# Antibody Fv designs against phosphopantetheine adenylyltransferase

Target, phosphopantetheine adenylyltransferase from Acidimicrobiia: MVKVLYPGSFDPVHNGHMEVCATTSRLFDRVVVAVMRNPQKSNPFFTDDERFEMLTEACAHLTNVEVVQFGELVVDLADRLDVDFIVKGLRGAADFESELQMAQMNRSVSGVETLFLPSNAENAFIASKYIRDITRFGTDCSHLVPEAVALRLREKMPK

Starting Fv, with heavy (HC) and light (LC) chains each numbered sequentially: VH: QVQLQESGPGLVKPSQTLSLSCTVSGGSDPFSGYYWSWIRQYPGKGLEWIGYIYNPRLTVYNPSLKSRITISQHTSENQFSLKLNSVTVADTAVYYCARKSTETPFFSGLDIWGQGTMVTVSS VL: QSVLTQPPSASGSPGQSVTISCTGTSSDGGDKNFFSWYQHHPGKAPKLIISENSKRASGVPDRFSGSKSGNTASLTVSGLQAEDEAEYYCSSPNEKNVWVFGGGTKLTVL

Modelled complex:
Amino acid sequence: MVKVLYPGSFDPVHNGHMEVCATTSRLFDRVVVAVMRNPQKSNPFFTDDERFEMLTEACAHLTNVEVVQFGELVVDLADRLDVDFIVKGLRGAADFESELQMAQMNRSVSGVETLFLPSNAENAFIASKYIRDITRFGTDCSHLVPEAVALRLREKMPK
Amino acid sequence: QVQLQESGPGLVKPSQTLSLSCTVSGGSDPFSGYYWSWIRQYPGKGLEWIGYIYNPRLTVYNPSLKSRITISQHTSENQFSLKLNSVTVADTAVYYCARKSTETPFFSGLDIWGQGTMVTVSS
Amino acid sequence: QSVLTQPPSASGSPGQSVTISCTGTSSDGGDKNFFSWYQHHPGKAPKLIISENSKRASGVPDRFSGSKSGNTASLTVSGLQAEDEAEYYCSSPNEKNVWVFGGGTKLTVL
Repeated sequence: MVKVLYPGSFDPVHNGHMEVCATTSRLFDRVVVAVMRNPQKSNPFFTDDERFEMLTEACAHLTNVEVVQFGELVVDLADRLDVDFIVKGLRGAADFESELQMAQMNRSVSGVETLFLPSNAENAFIASKYIRDITRFGTDCSHLVPEAVALRLREKMPK
Repeated sequence: QVQLQESGPGLVKPSQTLSLSCTVSGGSDPFSGYYWSWIRQYPGKGLEWIGYIYNPRLTVYNPSLKSRITISQHTSENQFSLKLNSVTVADTAVYYCARKSTETPFFSGLDIWGQGTMVTVSS
Repeated sequence: QSVLTQPPSASGSPGQSVTISCTGTSSDGGDKNFFSWYQHHPGKAPKLIISENSKRASGVPDRFSGSKSGNTASLTVSGLQAEDEAEYYCSSPNEKNVWVFGGGTKLTVL
């Protein structure tokens, strides 16, 4: 029985994240997708509850995936949930540098190992930051996100 | 420590609506951040999960009961409720409320339960 | 898990060990599920004692232990005490966040 943790801000969850969830679901026995509460962002695009709800709805079709919230260090969460690995998605070289440093820090602090899953080319360009920016300017990007997210993005569109 | 207490009528007539409340007391935990569940125990044995609510937007009901259930949250009163429409004798049970943190997966279980309240459906 | 099967009763003398089984069906992926155990004294709130097959809940004595082999979860109560006389229920989430419960086992301390 291998249980893994997929942590992130998911602000919002998008098709790139869903690719990682689906791949992780196929590879491991149990997947805990964990949405980080955002105490350090002074003005989040979606509230903690909205991000949790959208992620939960988006993952509903994956029977071995569970969604949780957390407000602690990822290594403390990994210990509390007794996971075998942390899973992270990689879109490109810039992501790798920062994620590698975090993975090395996590191993040093707690011994938990991190597995990386590369994105397919069709989803590698998708970033939550750009989805938020595009939506603030009133442009539709609903094809890049799950339907649960698309509905809530319409609520954030300028009038 | 956090305590859950069910309340409501002990006797309900067939075809009426069963209404129960669960009061959350004792502790500093926010009412949000938890799934709030209803479970019932049939006479003699058998526990059946009824449904849960996290926030008004996220409700999940047992498919066998879905058409008759409404679970609602009353955060200002630290309560949540169950309404079960069109009851029959088969709905006679002990009804429990329970909670689970959003910080734990469902496969970890329900960490705190109420003591239960007996509901009899009879003419 | 559609159905969780437990023996209706179990018994043991003080100081002995008793094991209660809980068997699910394999047709819904039960061999990959996590099982929880609840202790229920009549008239009181059910209490979570084991989560995730083998994790004791906070405050639960070491004499309670859980394990799983395939679709069968086991609760072992060693060093049996009079206060352990209760009903014991296994549970597992099934079909995505739907809790399924066993029929319960009445443990009698002789």

All structures and outcomes here are model predictions, untested by experiment.

## HC CDR3 and the target's strands

The HC F106I/LC K32R variant probably bound about as strongly as the start, which remained the running best. HC I106 kept the backbone hydrogen bond to target E66 but lost the phenylalanine's packing there. In CDR1, LC R32 did not reproduce the lysine's salt bridge to target D29. Neither lost contact appeared essential.

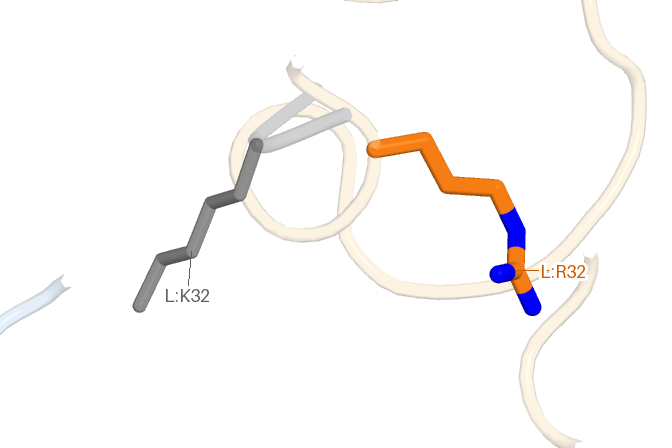
LC K32R, with the old binder laid onto the new pose and no target residue near enough to draw; close-ups show old side chains in gray, new ones in orange and target residues in blue. Dashes in these pictures mark polar contacts in a single prediction; the description keeps to bonds found in a majority of the models.

Introducing HC N55S/F107V gave tighter predicted binding, and this design became the running best. In CDR2, HC S55 preserved the hydrogen bond to target E53, while nearby HC L58 gained packing on target F52. HC V107 only grazed target R30, where the phenylalanine had lain against K3, R30 and E66. With so much packing lost, the contacts did not readily explain the gain.

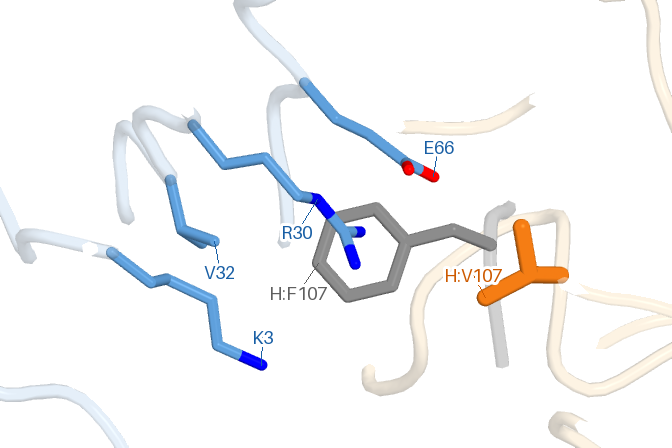
HC F107V beside target K3, R30, V32 and E66.

HC F106G/V107F/LC K96G was predicted to leave the binder better able to bind, and was carried forward. HC G106 kept the backbone bond to target E66, and the restored HC F107 had no stable contact. In CDR3, LC G96 formed a backbone-to-backbone hydrogen bond with target A60, where the lysine had made no lasting contact. HC K100 also gained a salt bridge to target E66. Glycine's freedom may have let the loops settle closer, though no edit was tested alone.

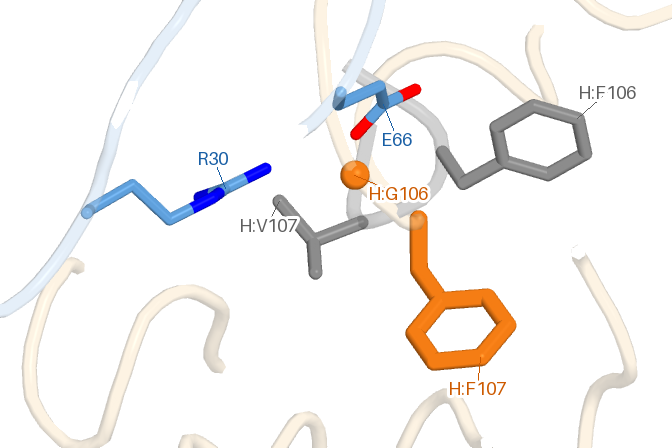
HC F106G/V107F with target R30 and E66.

## The CDR2 loops and their surroundings

HC R57K/LC F34L/N53T was classed as affinity-lowering in the predictions and was not kept. HC K57, like the arginine, paired with target E155 and lay against the like-charged R152. LC L34 still rested on target R30, and LC T53 lost only a faint contact with target M1. The clearer losses were indirect: the LC E52 salt bridge to target R30 and HC P105 packing on target V68.

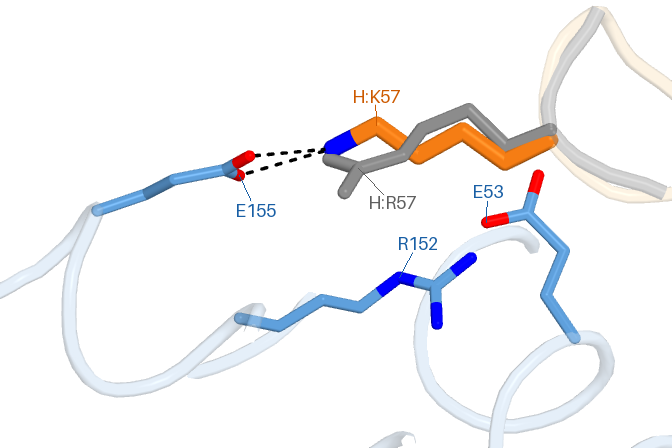
HC R57K near target E53, R152 and E155.

With HC R57N/E103I/LC G96L, binding was likely to be far poorer than for the running best. HC N57 traded the salt bridge to target E155 for a backbone hydrogen bond with R152. HC I103 gave up the glutamate's salt bridge to target R37 and its backbone bond to R80, and LC L96 lost the bond to target A60. Removing polar anchors from separate loops plausibly added up.

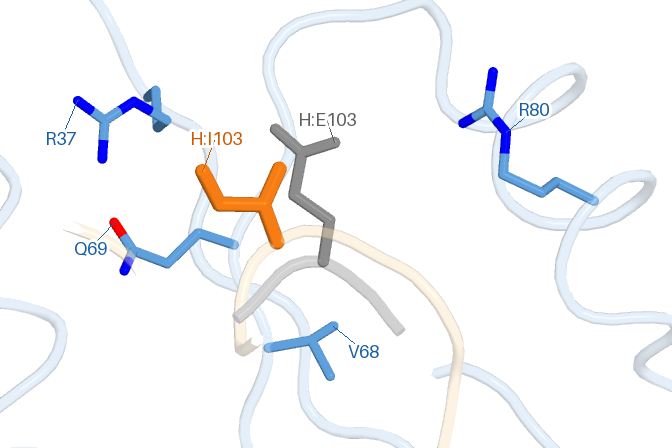
HC E103I among target R37, V68, Q69 and R80.

The HC Y54N/LC K32N variant probably bound much less strongly. HC Y54 had hydrogen-bonded to target D49 and Q69 while its ring covered D49, F52 and E53; the shorter asparagine merely brushed F52. LC K32, by now bonded to the backbone of target S25 and R26, lost those bonds as asparagine. Both replacements were polar but apparently lacked the reach.

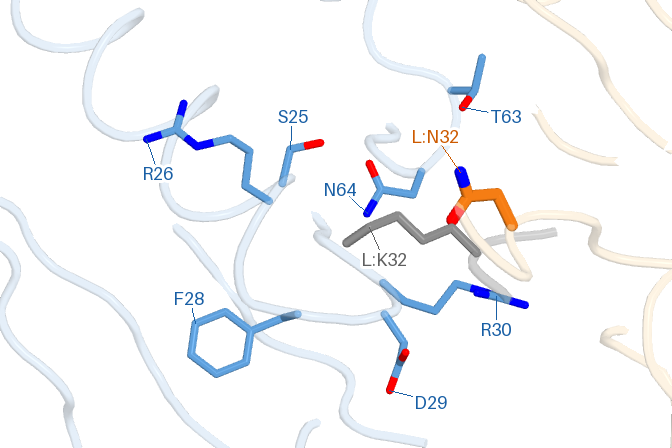
LC K32N with target S25, R26, F28, D29, R30, T63 and N64.

Introducing HC Y54R/K100Y/LC K32T gave far looser predicted binding, and the complex could not be modelled with confidence. The new contacts were therefore unknown. The edits removed the tyrosine on target F52, the lysine paired with target E66 and the lysine at target S25 and R26, and any of these could have mattered.

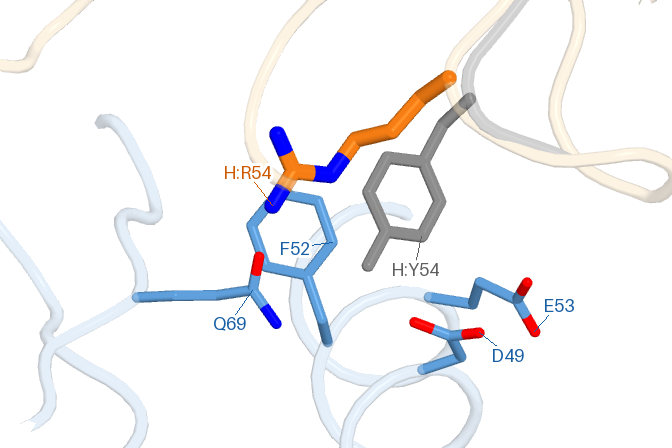
HC Y54R, laid onto the earlier design's pose, with target D49, F52, E53 and Q69.

## The CDR3 loops and LC CDR1

HC G106S/LC G96I was expected to leave the binder less able to bind than the running best. HC S106 added a side-chain hydrogen bond to target E66, and LC I96 packed on that same residue instead of bonding to A60. Meanwhile HC K100 lost its salt bridge to target E66, and HC Y54 its bond to target Q69. The new contacts seem to have displaced more useful ones.

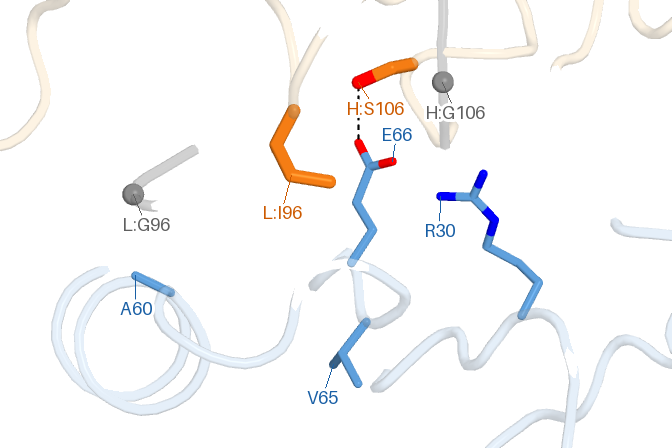
HC G106S/LC G96I with target R30, A60, V65 and E66.

HC P105D/LC F34G was classed as lowering predicted affinity and was set aside. HC P105 had sat against target E66, V68 and L81; aspartate exchanged this for a salt bridge to K3. LC G34 had no side chain to cover target R30. The new charge pair apparently did not repay the lost packing.

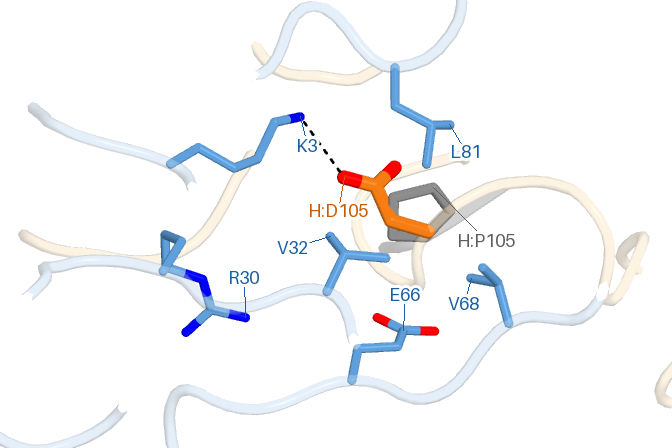
HC P105D with target K3, R30, V32, E66, V68 and L81.

With HC P105A/LC N94L, binding was likely to be better, and this design became the running best. HC A105 made only light contact with target V32, E66, V68 and L81, and LC L94 skimmed target T63 as the asparagine had. The one new contact elsewhere was LC E95 against target H61. The edits may have eased the loops' fit, but their own contacts did not account for the gain.

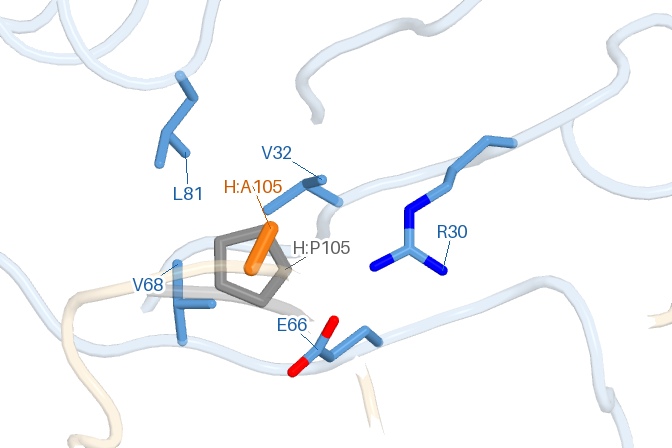
HC P105A with target R30, V32, E66, V68 and L81.

The HC T104D/LC F34D variant probably bound about as strongly as the running best, and did not replace it. HC D104 turned a marginal position into a salt bridge with target R80. LC D34 lost the ring's contacts with target M1 and N64 and paired with R30, but also came near the negative E66. Gains and costs may have cancelled.

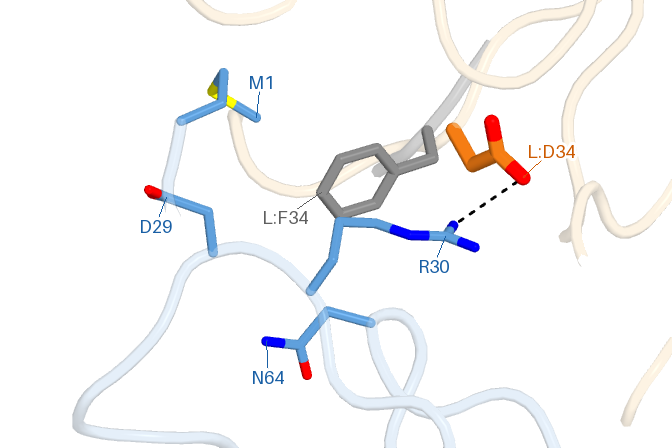
LC F34D with target M1, D29, R30 and N64.

## The target's helices and the loop at M1

Introducing HC L58A/LC F34L gave looser predicted binding. HC L58 had spanned target F52, E53 and T56, whereas alanine reached only E53. LC L34 kept target M1 and R30 but lost N64. The pose shifted, and HC Y54 lost its hydrogen bonds to target D49 and Q69, suggesting that one or both larger side chains had helped seat the Fv.

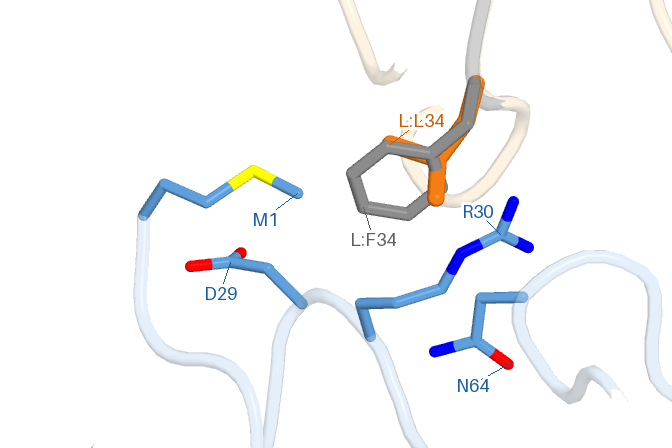
LC F34L with target M1, D29, R30 and N64.

HC S55N/G106N/LC K32L was predicted to leave the binder far less able to bind. HC N55, the starting residue, actually gained contacts, bonding to target D49 as well as E53. However, HC N106 lost the backbone bond to target E66, and LC L32, lacking an amine, could not bond to target S25 and R26. These losses were the likelier cause.

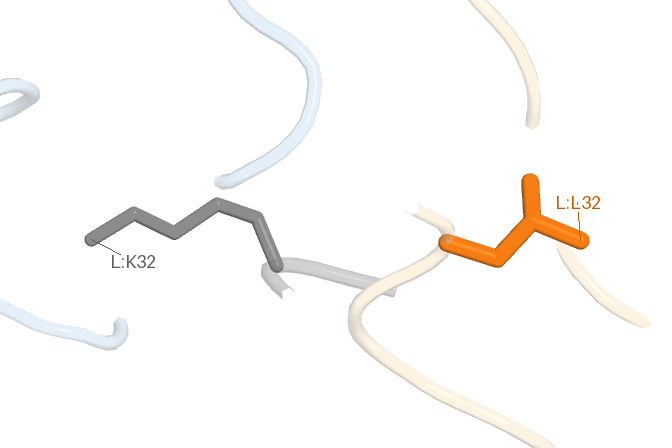
LC K32L, with the old binder laid onto the new pose and no target residue near enough to draw.

## The target's charged patches

HC S32P/R57L/A105I was classed as sharply affinity-lowering in the predictions. In CDR1, HC P32 lost only a slight contact with target D49, and HC L57 lost the salt bridge to target E155. HC I105 packed against target K3, V32 and L81, but HC T102 lost its side-chain bond to target Q69. The added bulk may have nudged CDR3 off the strand, and did not rescue the design.

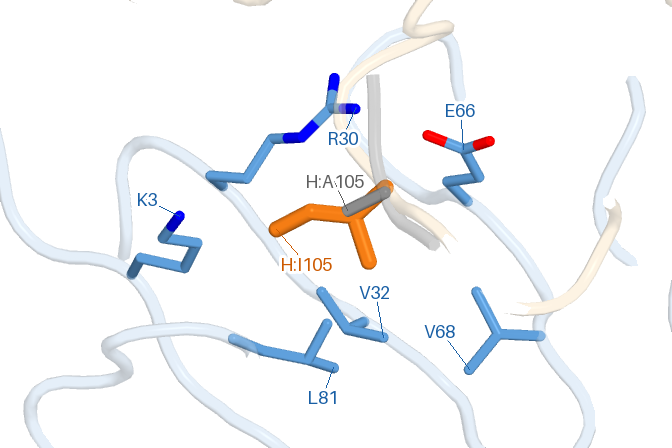
HC A105I with target K3, R30, V32, E66, V68 and L81.

With HC Y54G/F107W/LC E52N, binding was likely to be far poorer. HC G54 lost the tyrosine's hydrogen bonds and nearly all its packing. LC N52 offered a neutral hydrogen bond to target R30 in place of salt bridges to K3 and R30. HC W107 changed less, keeping the contacts with target E66 that HC F107 had by then acquired but losing V65.

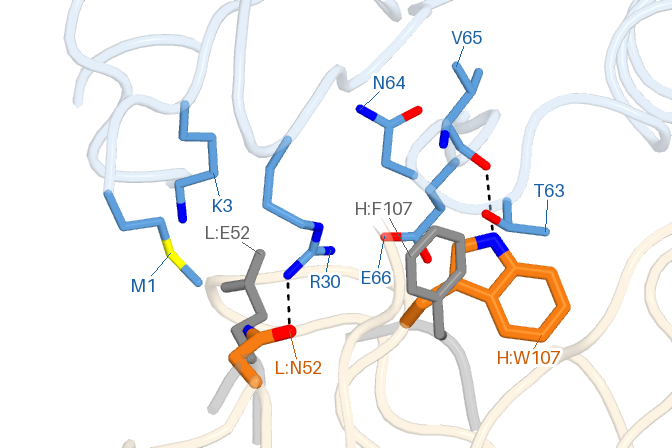
HC F107W/LC E52N with target M1, K3, R30, T63, N64, V65 and E66.

The HC R57Y/LC E52S variant probably bound much less strongly. HC Y57 only brushed the helical surface where arginine had paired with target E155, and LC S52 scarcely reached target R30 and lost K3. With no other contacts changing, the missing salt bridges were the simplest explanation, although the two sites' shares could not be separated.

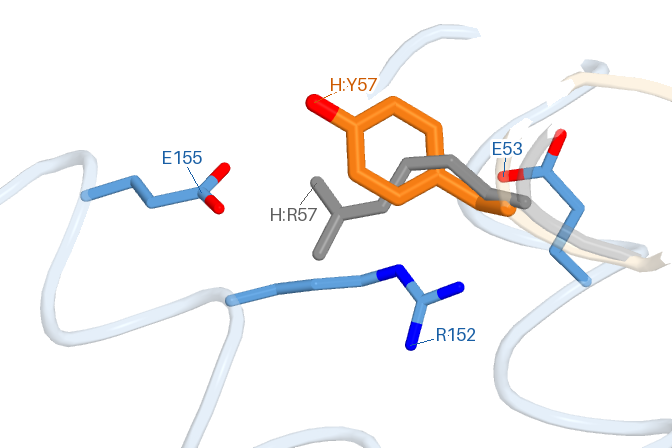
HC R57Y near target E53, R152 and E155.

## The interface as a whole

The best design overall carried HC N55S/P105A/F106G/LC N94L/K96G. It was predicted to bind far better than the start, with a confidently modelled interface.

Final sequence: VH: QVQLQESGPGLVKPSQTLSLSCTVSGGSDPFSGYYWSWIRQYPGKGLEWIGYIYSPRLTVYNPSLKSRITISQHTSENQFSLKLNSVTVADTAVYYCARKSTETAGFSGLDIWGQGTMVTVSS VL: QSVLTQPPSASGSPGQSVTISCTGTSSDGGDKNFFSWYQHHPGKAPKLIISENSKRASGVPDRFSGSKSGNTASLTVSGLQAEDEAEYYCSSPLEGNVWVFGGGTKLTVL

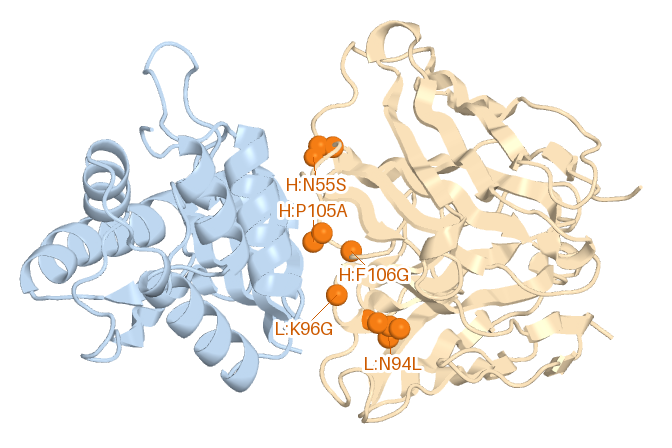
The final complex, with the target pale blue, the binder pale orange and side chains that differ from the start as orange spheres.

Every design combined edits, so preferences at single positions remained inferences. On the helix bearing target D49, F52, E53 and T56, the predictions favored tyrosine at HC 54, a small hydrogen-bonding residue at HC 55 and leucine at HC 58. Every design that replaced HC Y54 fared far worse.

They also favored complementary charges: HC R57 against target E155, HC K100 against E66, HC E103 against R37, and LC E52 against K3 and R30. A long, positive side chain suited LC 32, beside the backbone of target S25 and R26. Phenylalanine at LC 34 covered target M1, R30 and N64, with aspartate tolerated alongside HC T104D.

Backbone hydrogen bonds carried much of the rest, from HC T102 to target Q69, HC G106 and F107 to E66, and LC G96 to A60. Here the predictions favored alanine at HC 105 and glycine at HC 106 and LC 96. They argued against neutralizing the charged anchors, trimming the side chains on target F52, or adding CDR3 contacts at the expense of these backbone bonds.